# Side-chain choices in a minibinder against a PAW domain-containing protein

The site on this PAW domain-containing protein, from the Terrabacteria group, posed a mixed chemical problem. Aromatic and aliphatic side chains lay among many aspartates and glutamates, so a binder had to cover greasy surface beside charges that are costly to remove from water.

Target sequence: MDVQKFREVLKELNETEIEYDYGIEMCWKEEVEILSEDIPSTVEYLKNECTADEFVWISEIIDDLAEKTRSRELVECYKSLMGKFPEESKRYHVDFCIECAEDFLEDTVKDFDSNQPLNKRGKK

Starting minibinder, 73 residues: SLSPEERAAQRVIDQAILAALREEIHKIDPSDTKAKKKLSEIIFKVLKLYRAEGLSRTARKHLMFLIIKLVKM

Co-folded model of the target and the binder:
């Protein structure tokens, strides 16, 4: 993951005028490119170095990352950061953003069917 | 699935929703003690509209960007 370029893109995004749709959208595309190029490296960055501000900015594009990568590992890693940033998660409804991202992951295979004889989820 | 004409009509509706929400957001005074609560309520509305397919993804993102900028002020 190109951490220096990622931080430069976020600085540019933060400085971009709210009426400059093209500039904003180019920054979002660059974020997605940087964060999706090497998923294991991005996961390590999110676990060890991601700041509260970066967590918030990524919430805007977590659905784009899920759509491009189809990586459950990446989305689950990002989701785990809600515990590190509870105030930001509440303020920006990050759980809802993650739900939007999860729509791009295929339906979760229920492990209970293969390892658990009883199917207890979702039907009572 | 929508016809081309229905998709064009939905885009017009989406733009009207976007314009109204942008106006509502712009009226919030960042120094108001209730500003962050008002912005959080708007965030939830924006996300619900996106999930209900009443707001495009791009429009959702631009509204979220505006709100994040205001909260940081």
């Amino acid at each position: 993951m190109d951490v220096q370029k990622f931080r430069e893109v976020l600085k540019e995004l933060n400085e971009t005028e709210i009426e400059y749709d093209y500039g904003i959208e180019m920054c979002w595309k660059e974020e997605v490119e940087i964060l999706s190029e090497d998923i294991p490296s991005t996961v390590e960055y999110l676990k060890n170095e991601c700041t509260a501000d970066e967590f918030v900015w990524i919430s805007e594009i977590i659905d784009d990352l899920a759509e491009k990568t189809r990586s459950r590992e990446l989305v689950e890693c990002y989701k785990s950061l809600m515990g590190k940033f509870p105030e930001e998660s509440k303020r920006y409804h990050v759980d809802f953003c993650i739900e939007c991202a999860e729509d791009f992951l295929e339906d979760t295979v229920k492990d209970f069917d293969s390892n658990q004889p009883l199917n207890k989820r979702g039907k009572k | 699935s929508l016809s081309p004409e229905e998709r064009a009509a939905q885009r017009v509706i989406d733009q009207a929703i976007l314009a109204a929400l942008r106006e509502e957001i712009h009226k919030i005074d960042p120094s108001d003690t209730k500003a962050k609560k008002k912005l959080s309520e708007i965030i939830f509305k924006v996300l619900k509209l996106y999930r209900a397919e009443g707001l495009s993804r791009t429009a959702r993102k631009h509204l979220m960007f505006l709100i994040i900028k205001l909260v940081k002020m």

All structures and binding effects described here were computed, and none was measured. Each mutant was built on the best design so far, called the incumbent, and compared with it.

## The Thr16 loop and the acidic patches of the target

Relative to the starting design, D29E+K69R was predicted to bind better, and it became the incumbent. Lys69, on the binder's third helix, had hydrogen-bonded to the backbone of target Asn14 and Thr16. Arg69 kept those bonds, added one to the Leu13 backbone, and lay against Asn14, Ile18 and Trp57, as a broad, flat guanidinium group can. Binder loop position 29 made no lasting target contact as either aspartate or glutamate. That made arginine the more visible change, although the pairing left the credit unsettled.

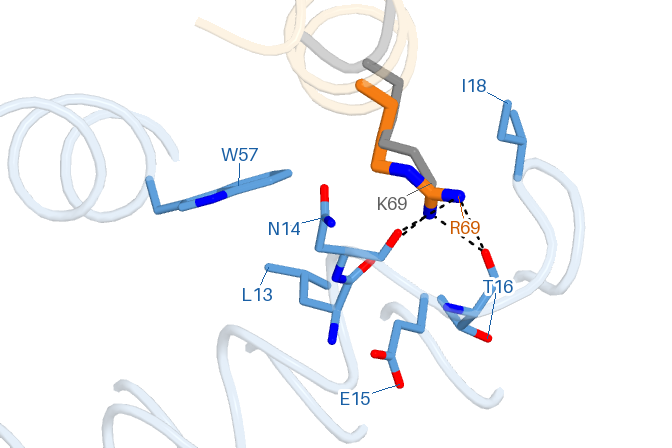
K69R beside target Leu13, Asn14, Thr16, Ile18 and Trp57, with the old side chain gray, the new one orange and target residues blue. Each close-up shows one of several predicted models, with close polar atoms joined by dashes; the text counts only contacts that most of the models share.

K48M+R69Q was predicted to hold the target more weakly and was set aside. Binder Gln69 retained only the backbone bond to target Asn14 and the contact with Trp57. On the binder's second helix, Met48 rested on target Phe96, which Lys48 had only grazed. Each mutation removed a positive charge near an acidic protein, and either or both could have caused the decline.

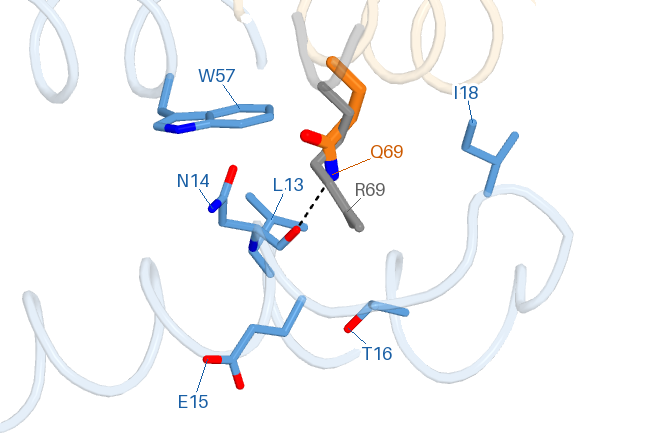
R69Q near target Asn14, Thr16, Ile18 and Trp57.

For predicted binding, R57K was inconsequential, so the incumbent stayed. Arg57, on the binder's third helix, formed salt bridges with target Asp63, Asp64 and Glu67, and lysine kept those to Asp64 and Glu67. A positive charge on a long, flexible chain apparently sufficed for this cluster.

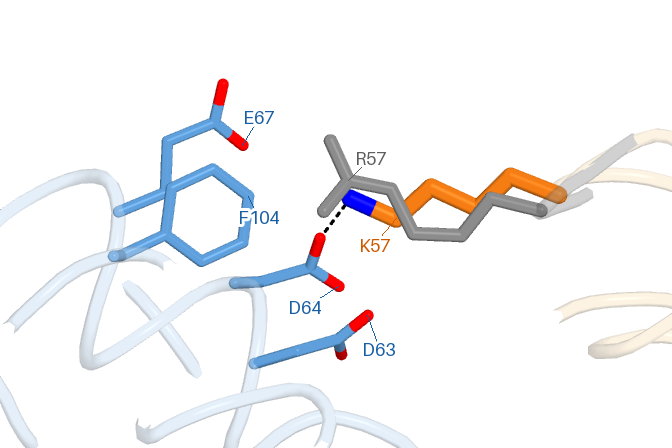
R57K facing target Asp63, Asp64, Glu67 and Phe104.

The R22I+R69E mutant was compared with the incumbent, and its modelled binding was judged far worse. Arg22, on the binder's first helix, had only brushed target Asp21, while binder Arg69 had donated hydrogen bonds to the target backbone around Thr16. The mutant could not be placed reliably, so its contacts were unknown. Glutamate cannot donate such bonds, and losing two arginines while adding an acid would be expected to weaken attraction to the site.

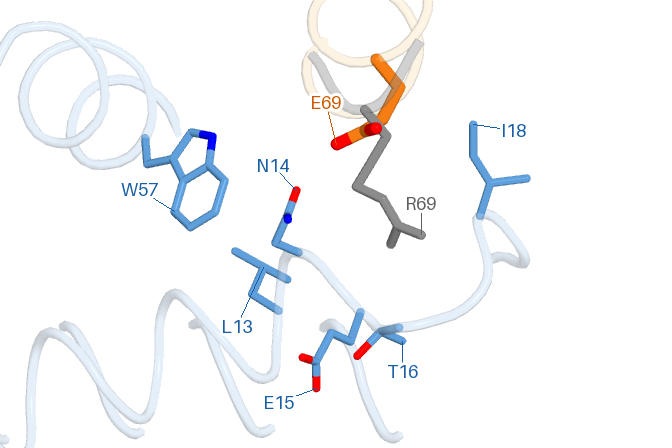
R69E with target Leu13, Asn14, Glu15 and Thr16.

K36E+R51F was expected to come out far behind the incumbent. Both positions lay on the binder's second helix. Glu36 turned a like-charge encounter with target Arg91 into a salt bridge. Binder Phe51 lay against target Phe96, Glu99 and Cys100 but gave up arginine's salt bridges to Glu99 and Asp103. Leaving those acids unpaired was a reasonable explanation, though neither mutation was tried alone.

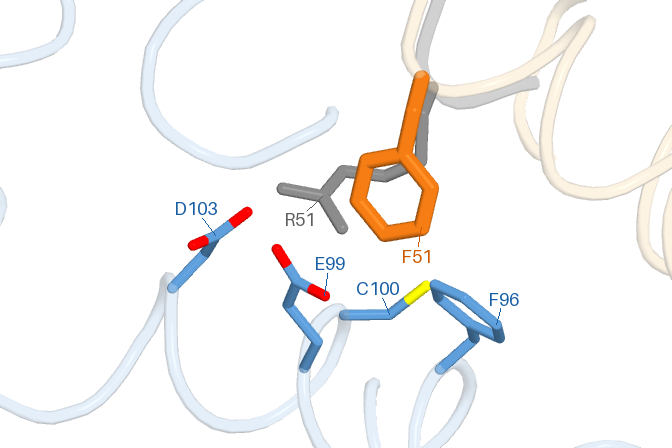
R51F among target Phe96, Glu99, Cys100 and Asp103.

R51K was predicted to match the incumbent as a binder and was not kept. Binder Lys51 lost the bridge to target Glu99 but preserved the one to Asp103 and contacted Phe96 and Cys100. This suggested that the position suited a hydrocarbon stem with a positive tip, which both lysine and arginine provide.

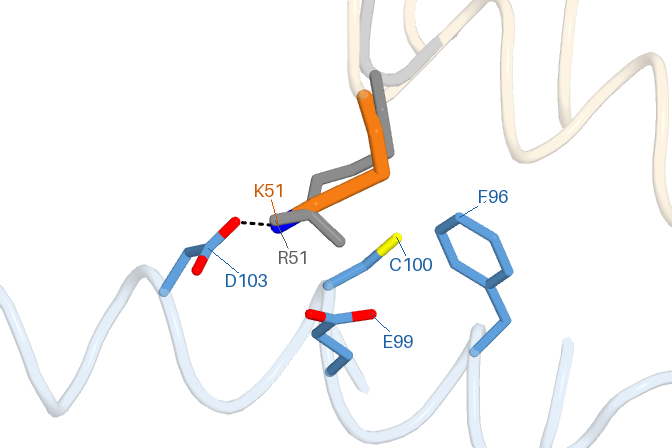
R51K among target Phe96, Glu99, Cys100 and Asp103.

## The face of the binder's third helix

Relative to the incumbent, V71L was expected to bind better, and it was carried forward. Near the end of the third helix, binder Val71 had scarcely reached target Arg91 and Tyr92, whereas leucine settled against both. As this was the only mutation, the gain was attributable to it, most likely because the longer side chain closed a gap.

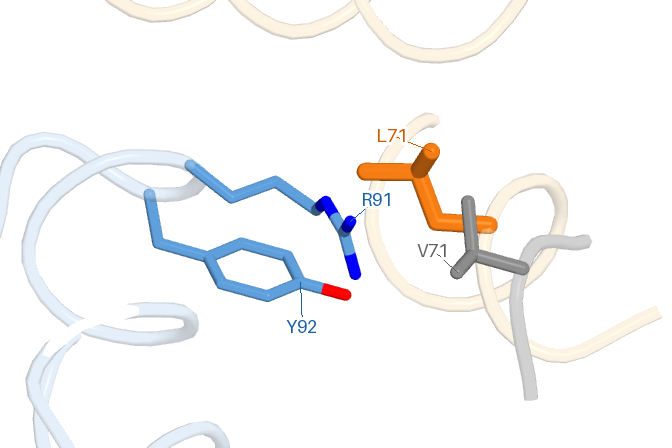
V71L next to target Arg91 and Tyr92.

With R60K+R69K, the target was expected to be held more weakly. Binder Arg60 had formed a salt bridge with target Asp63 and a hydrogen bond to the Glu60 backbone, but Lys60 found no stable partner. Binder Lys69 still reached target Asn14, Thr16 and Ile18 while losing Leu13 and Trp57. Charge was unchanged, so reach or hydrogen-bond geometry at one or both positions may have mattered.

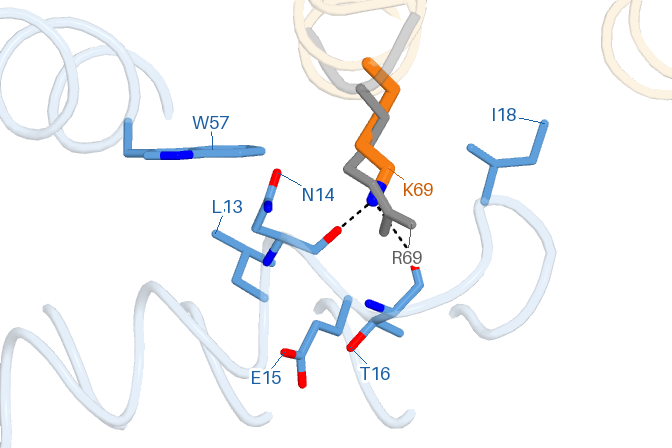
R69K beside target Leu13, Asn14, Thr16, Ile18 and Trp57.

For modelled binding, F65K was very harmful. Binder Phe65 had occupied a hydrophobic pocket formed by target Leu13, Ile18, Ile24, Trp28 and Trp57. No trustworthy arrangement of the complex emerged with lysine there. The likely cause was twofold: the ring's packing was lost, and a charge would have had to enter a nonpolar hollow.

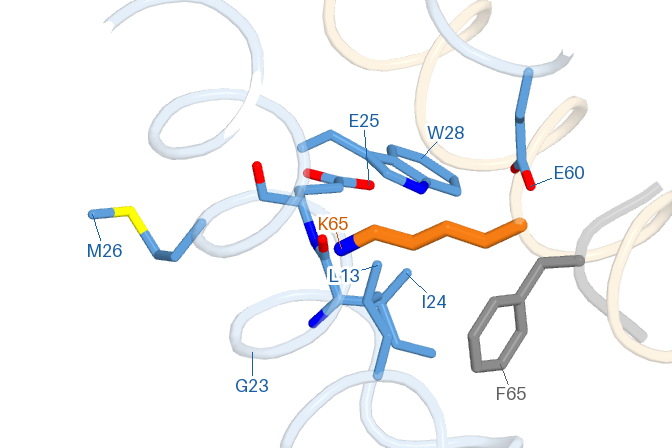
F65K, laid onto the earlier design's pose, with target Leu13, Ile24, Trp28 and Glu60.

When R57V+K61H was assessed against the incumbent, its predicted binding was judged worse. Binder Val57 only skimmed target Asp64, losing arginine's salt bridges to the acidic cluster and its contact with Phe104. Binder His61 stayed against target Trp28 and added Glu60 and Ile61, but replaced lysine's salt bridge to Asp64 with a hydrogen bond. The extra packing seemingly failed to repay the loss of two positive charges.

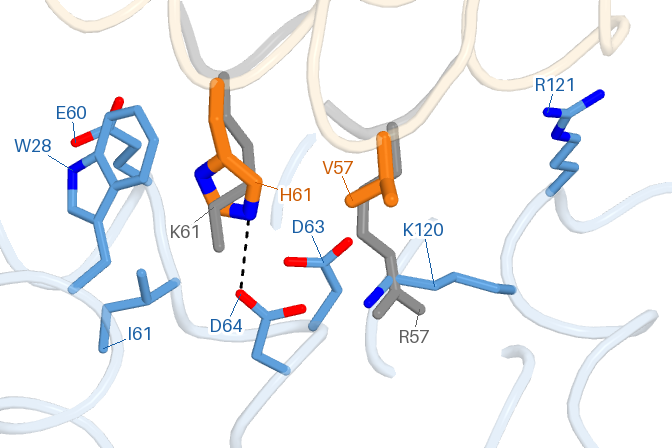
R57V+K61H near target Trp28, Glu60, Ile61, Asp63 and Asp64.

R60Y came out far behind the incumbent in the predictions. Binder Tyr60 made only glancing contact with target Cys97, and arginine's links to Glu60 and Asp63 disappeared. Binder Leu47 and Lys48 also lost their contacts with target Cys97 and Phe96, respectively. The rigid ring may therefore have disturbed neighbouring packing, beyond simply removing a salt bridge.

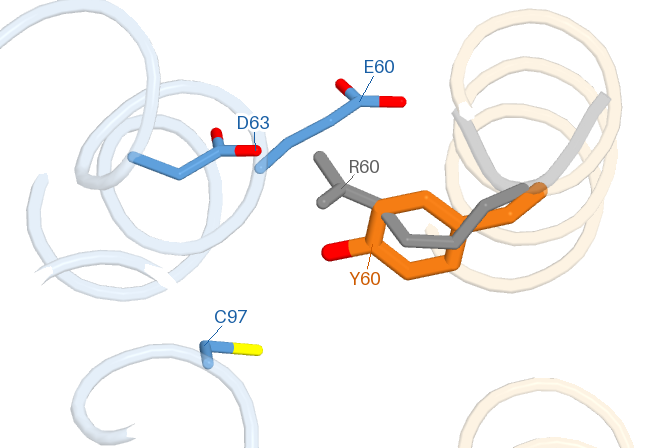
R60Y with target Glu60, Asp63 and Cys97.

L2V+R69Q was computed to match the incumbent, which was retained. Binder position 2, in a loop, had no persistent target contact before or after. Binder Gln69 again kept only target Asn14 and Trp57, this time without an evident penalty. Arginine's wider network thus appeared dispensable here, which cautioned against blaming glutamine alone for the K48M+R69Q result.

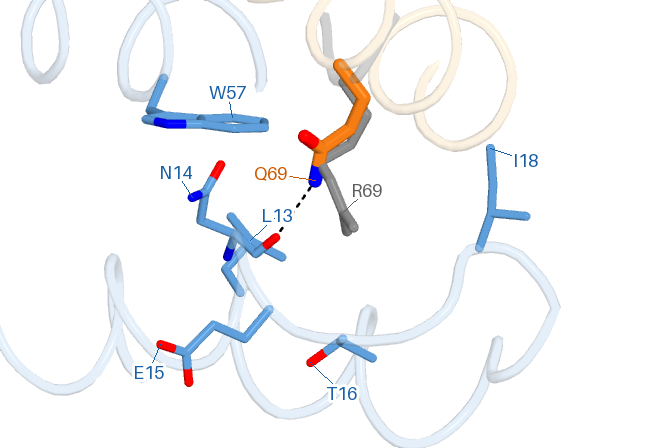
R69Q beside target Leu13, Asn14, Thr16 and Trp57.

## The target surfaces around His93, Phe96 and Ile18

Relative to the incumbent, L47Q was predicted to bind worse. Leu47, on the binder's second helix, had lain against target Phe96 and Cys97, and glutamine shifted to His93 and Phe96. Binder Lys48 lost its contact with target Phe96, and binder Arg60 its bond to the target Glu60 backbone. An amide that gained no hydrogen bond to the target was presumably a poor fit for this largely nonpolar spot.

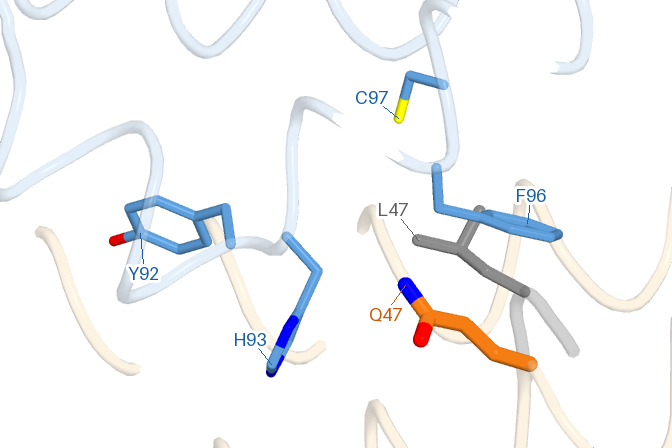
L47Q against target Tyr92, His93, Phe96 and Cys97.

Adopting F44S+I68Q was predicted to loosen the hold on the target. Binder Phe44 had covered target His93 and Phe96, whereas serine made no sustained contact. On the third helix, binder Ile68 had fitted against target Val56, Trp57 and Tyr92. Glutamine kept Tyr92, touched Glu60 and hydrogen-bonded to Ser59, but left Val56 and Trp57. Both mutations surrendered hydrophobic contact, a plausible cost that could not be divided between them.

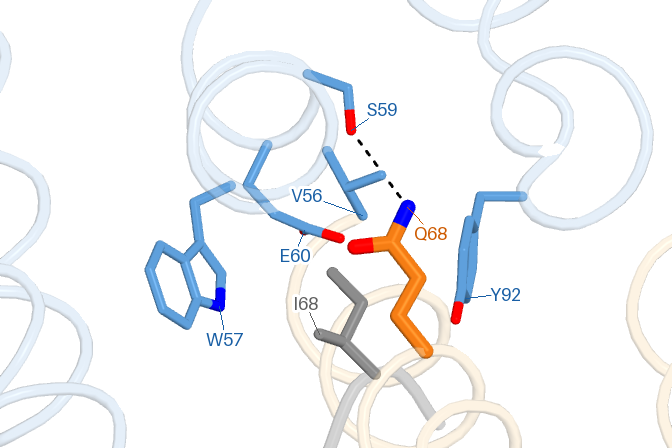
I68Q among target Val56, Trp57, Ser59, Glu60 and Tyr92.

For predicted binding, F44L+L47A was highly beneficial, and this mutant became the incumbent. Both binder side chains shrank: Leu44 contacted only target His93, and Ala47 hardly met Phe96. These local contacts did not explain the gain. Elsewhere, binder Arg22 engaged target Ile18 and Glu19, including a hydrogen bond to the Ile18 backbone, and binder Lys36 no longer sat near the like-charged target Arg91. A slimmer second helix may have let the whole binder seat differently.

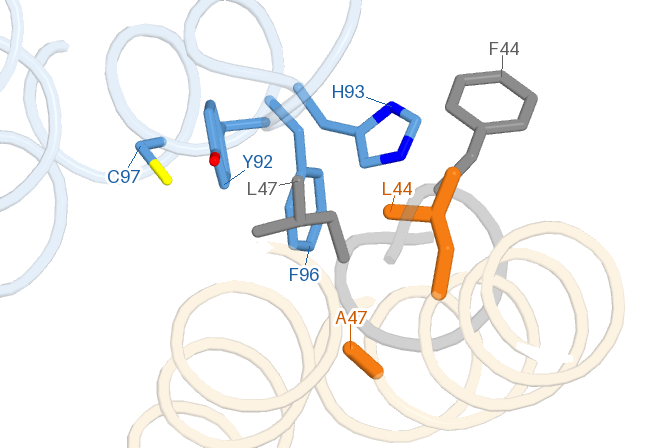
F44L+L47A opposite target Tyr92, His93, Phe96 and Cys97.

The I25T+R60G mutant was weighed against this new incumbent, and its computed binding was judged equivalent, so it was not adopted. On the binder's first helix, Thr25 kept only a trace of isoleucine's contact with target Ile18. Binder Gly60 lost arginine's salt bridge to target Asp63 and its packing against Phe96 and Cys100. The contacts gave no reason for this tolerance. At least in this background, Arg60 was not essential, hinting that tyrosine's earlier penalty had come from its shape.

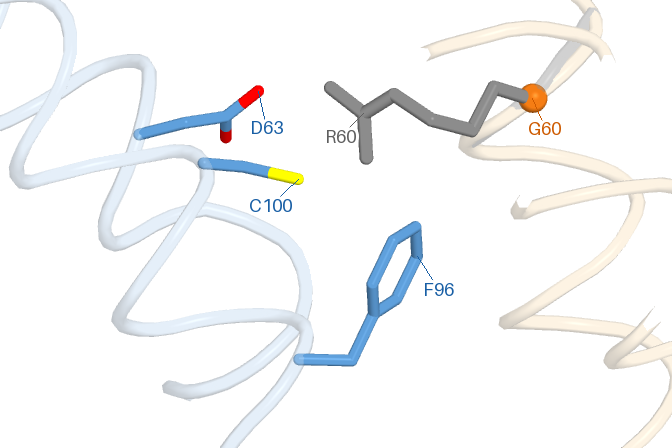
R60G near target Asp63, Phe96 and Cys100.

L44F+R69K was expected to come out level with the incumbent, which again stayed. Binder Phe44 regained target Phe96 alongside His93. Binder Lys69 kept the backbone bonds to target Leu13, Asn14 and Thr16 and the contact with Ile18, but no longer lay against Asn14 or Trp57. Unless the two mutations offset each other, the harmless return of phenylalanine pointed to L47A as the likelier source of the earlier gain.

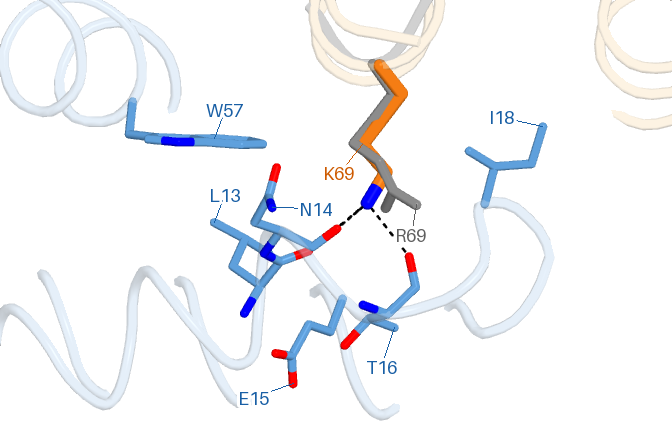
R69K with target Leu13, Asn14, Thr16, Ile18 and Trp57.

## The interface as a whole

The highest-ranked design carried D29E+F44L+L47A+K69R+V71L. It was predicted to bind far better than the start, and its interface was modelled with confidence.

Final sequence: SLSPEERAAQRVIDQAILAALREEIHKIEPSDTKAKKKLSEIILKVAKLYRAEGLSRTARKHLMFLIIRLLKM

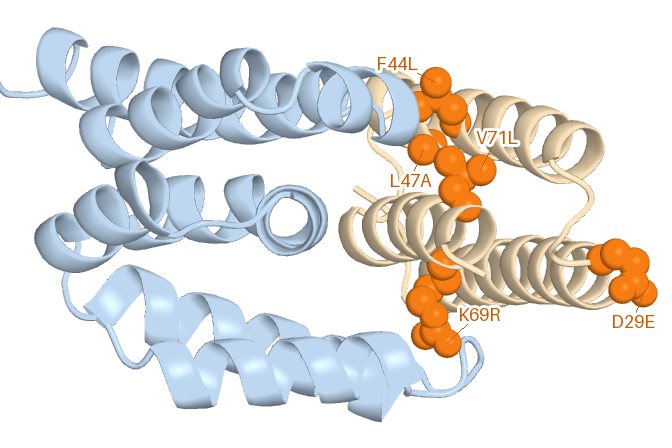
The final complex, with the target pale blue, the binder pale orange and the side chains that differ from the start as orange spheres.

The predictions favored a hydrophobic core on the binder's third helix, with Phe65 in the pocket lined by target Trp28 and Trp57, Ile68 beside target Val56, and Leu71 reaching target Tyr92. On the second helix they favored a small nonpolar residue at 47, with leucine or phenylalanine at 44.

Around that core, they favored positive side chains facing the target's acids: arginine or lysine at binder positions 51 and 57, with lysine retained at 61. Position 69 suited a hydrogen-bond donor for the target backbone, with arginine in the best design and lysine or glutamine tolerated in some combinations. The clearest things to avoid were lysine at 65, tyrosine at 60 and glutamine at 47. Paired mutants also argued, less directly, against an acid at 69, polar replacements at 44 and 68, and stripping the positive charges from 51, 57 and 61.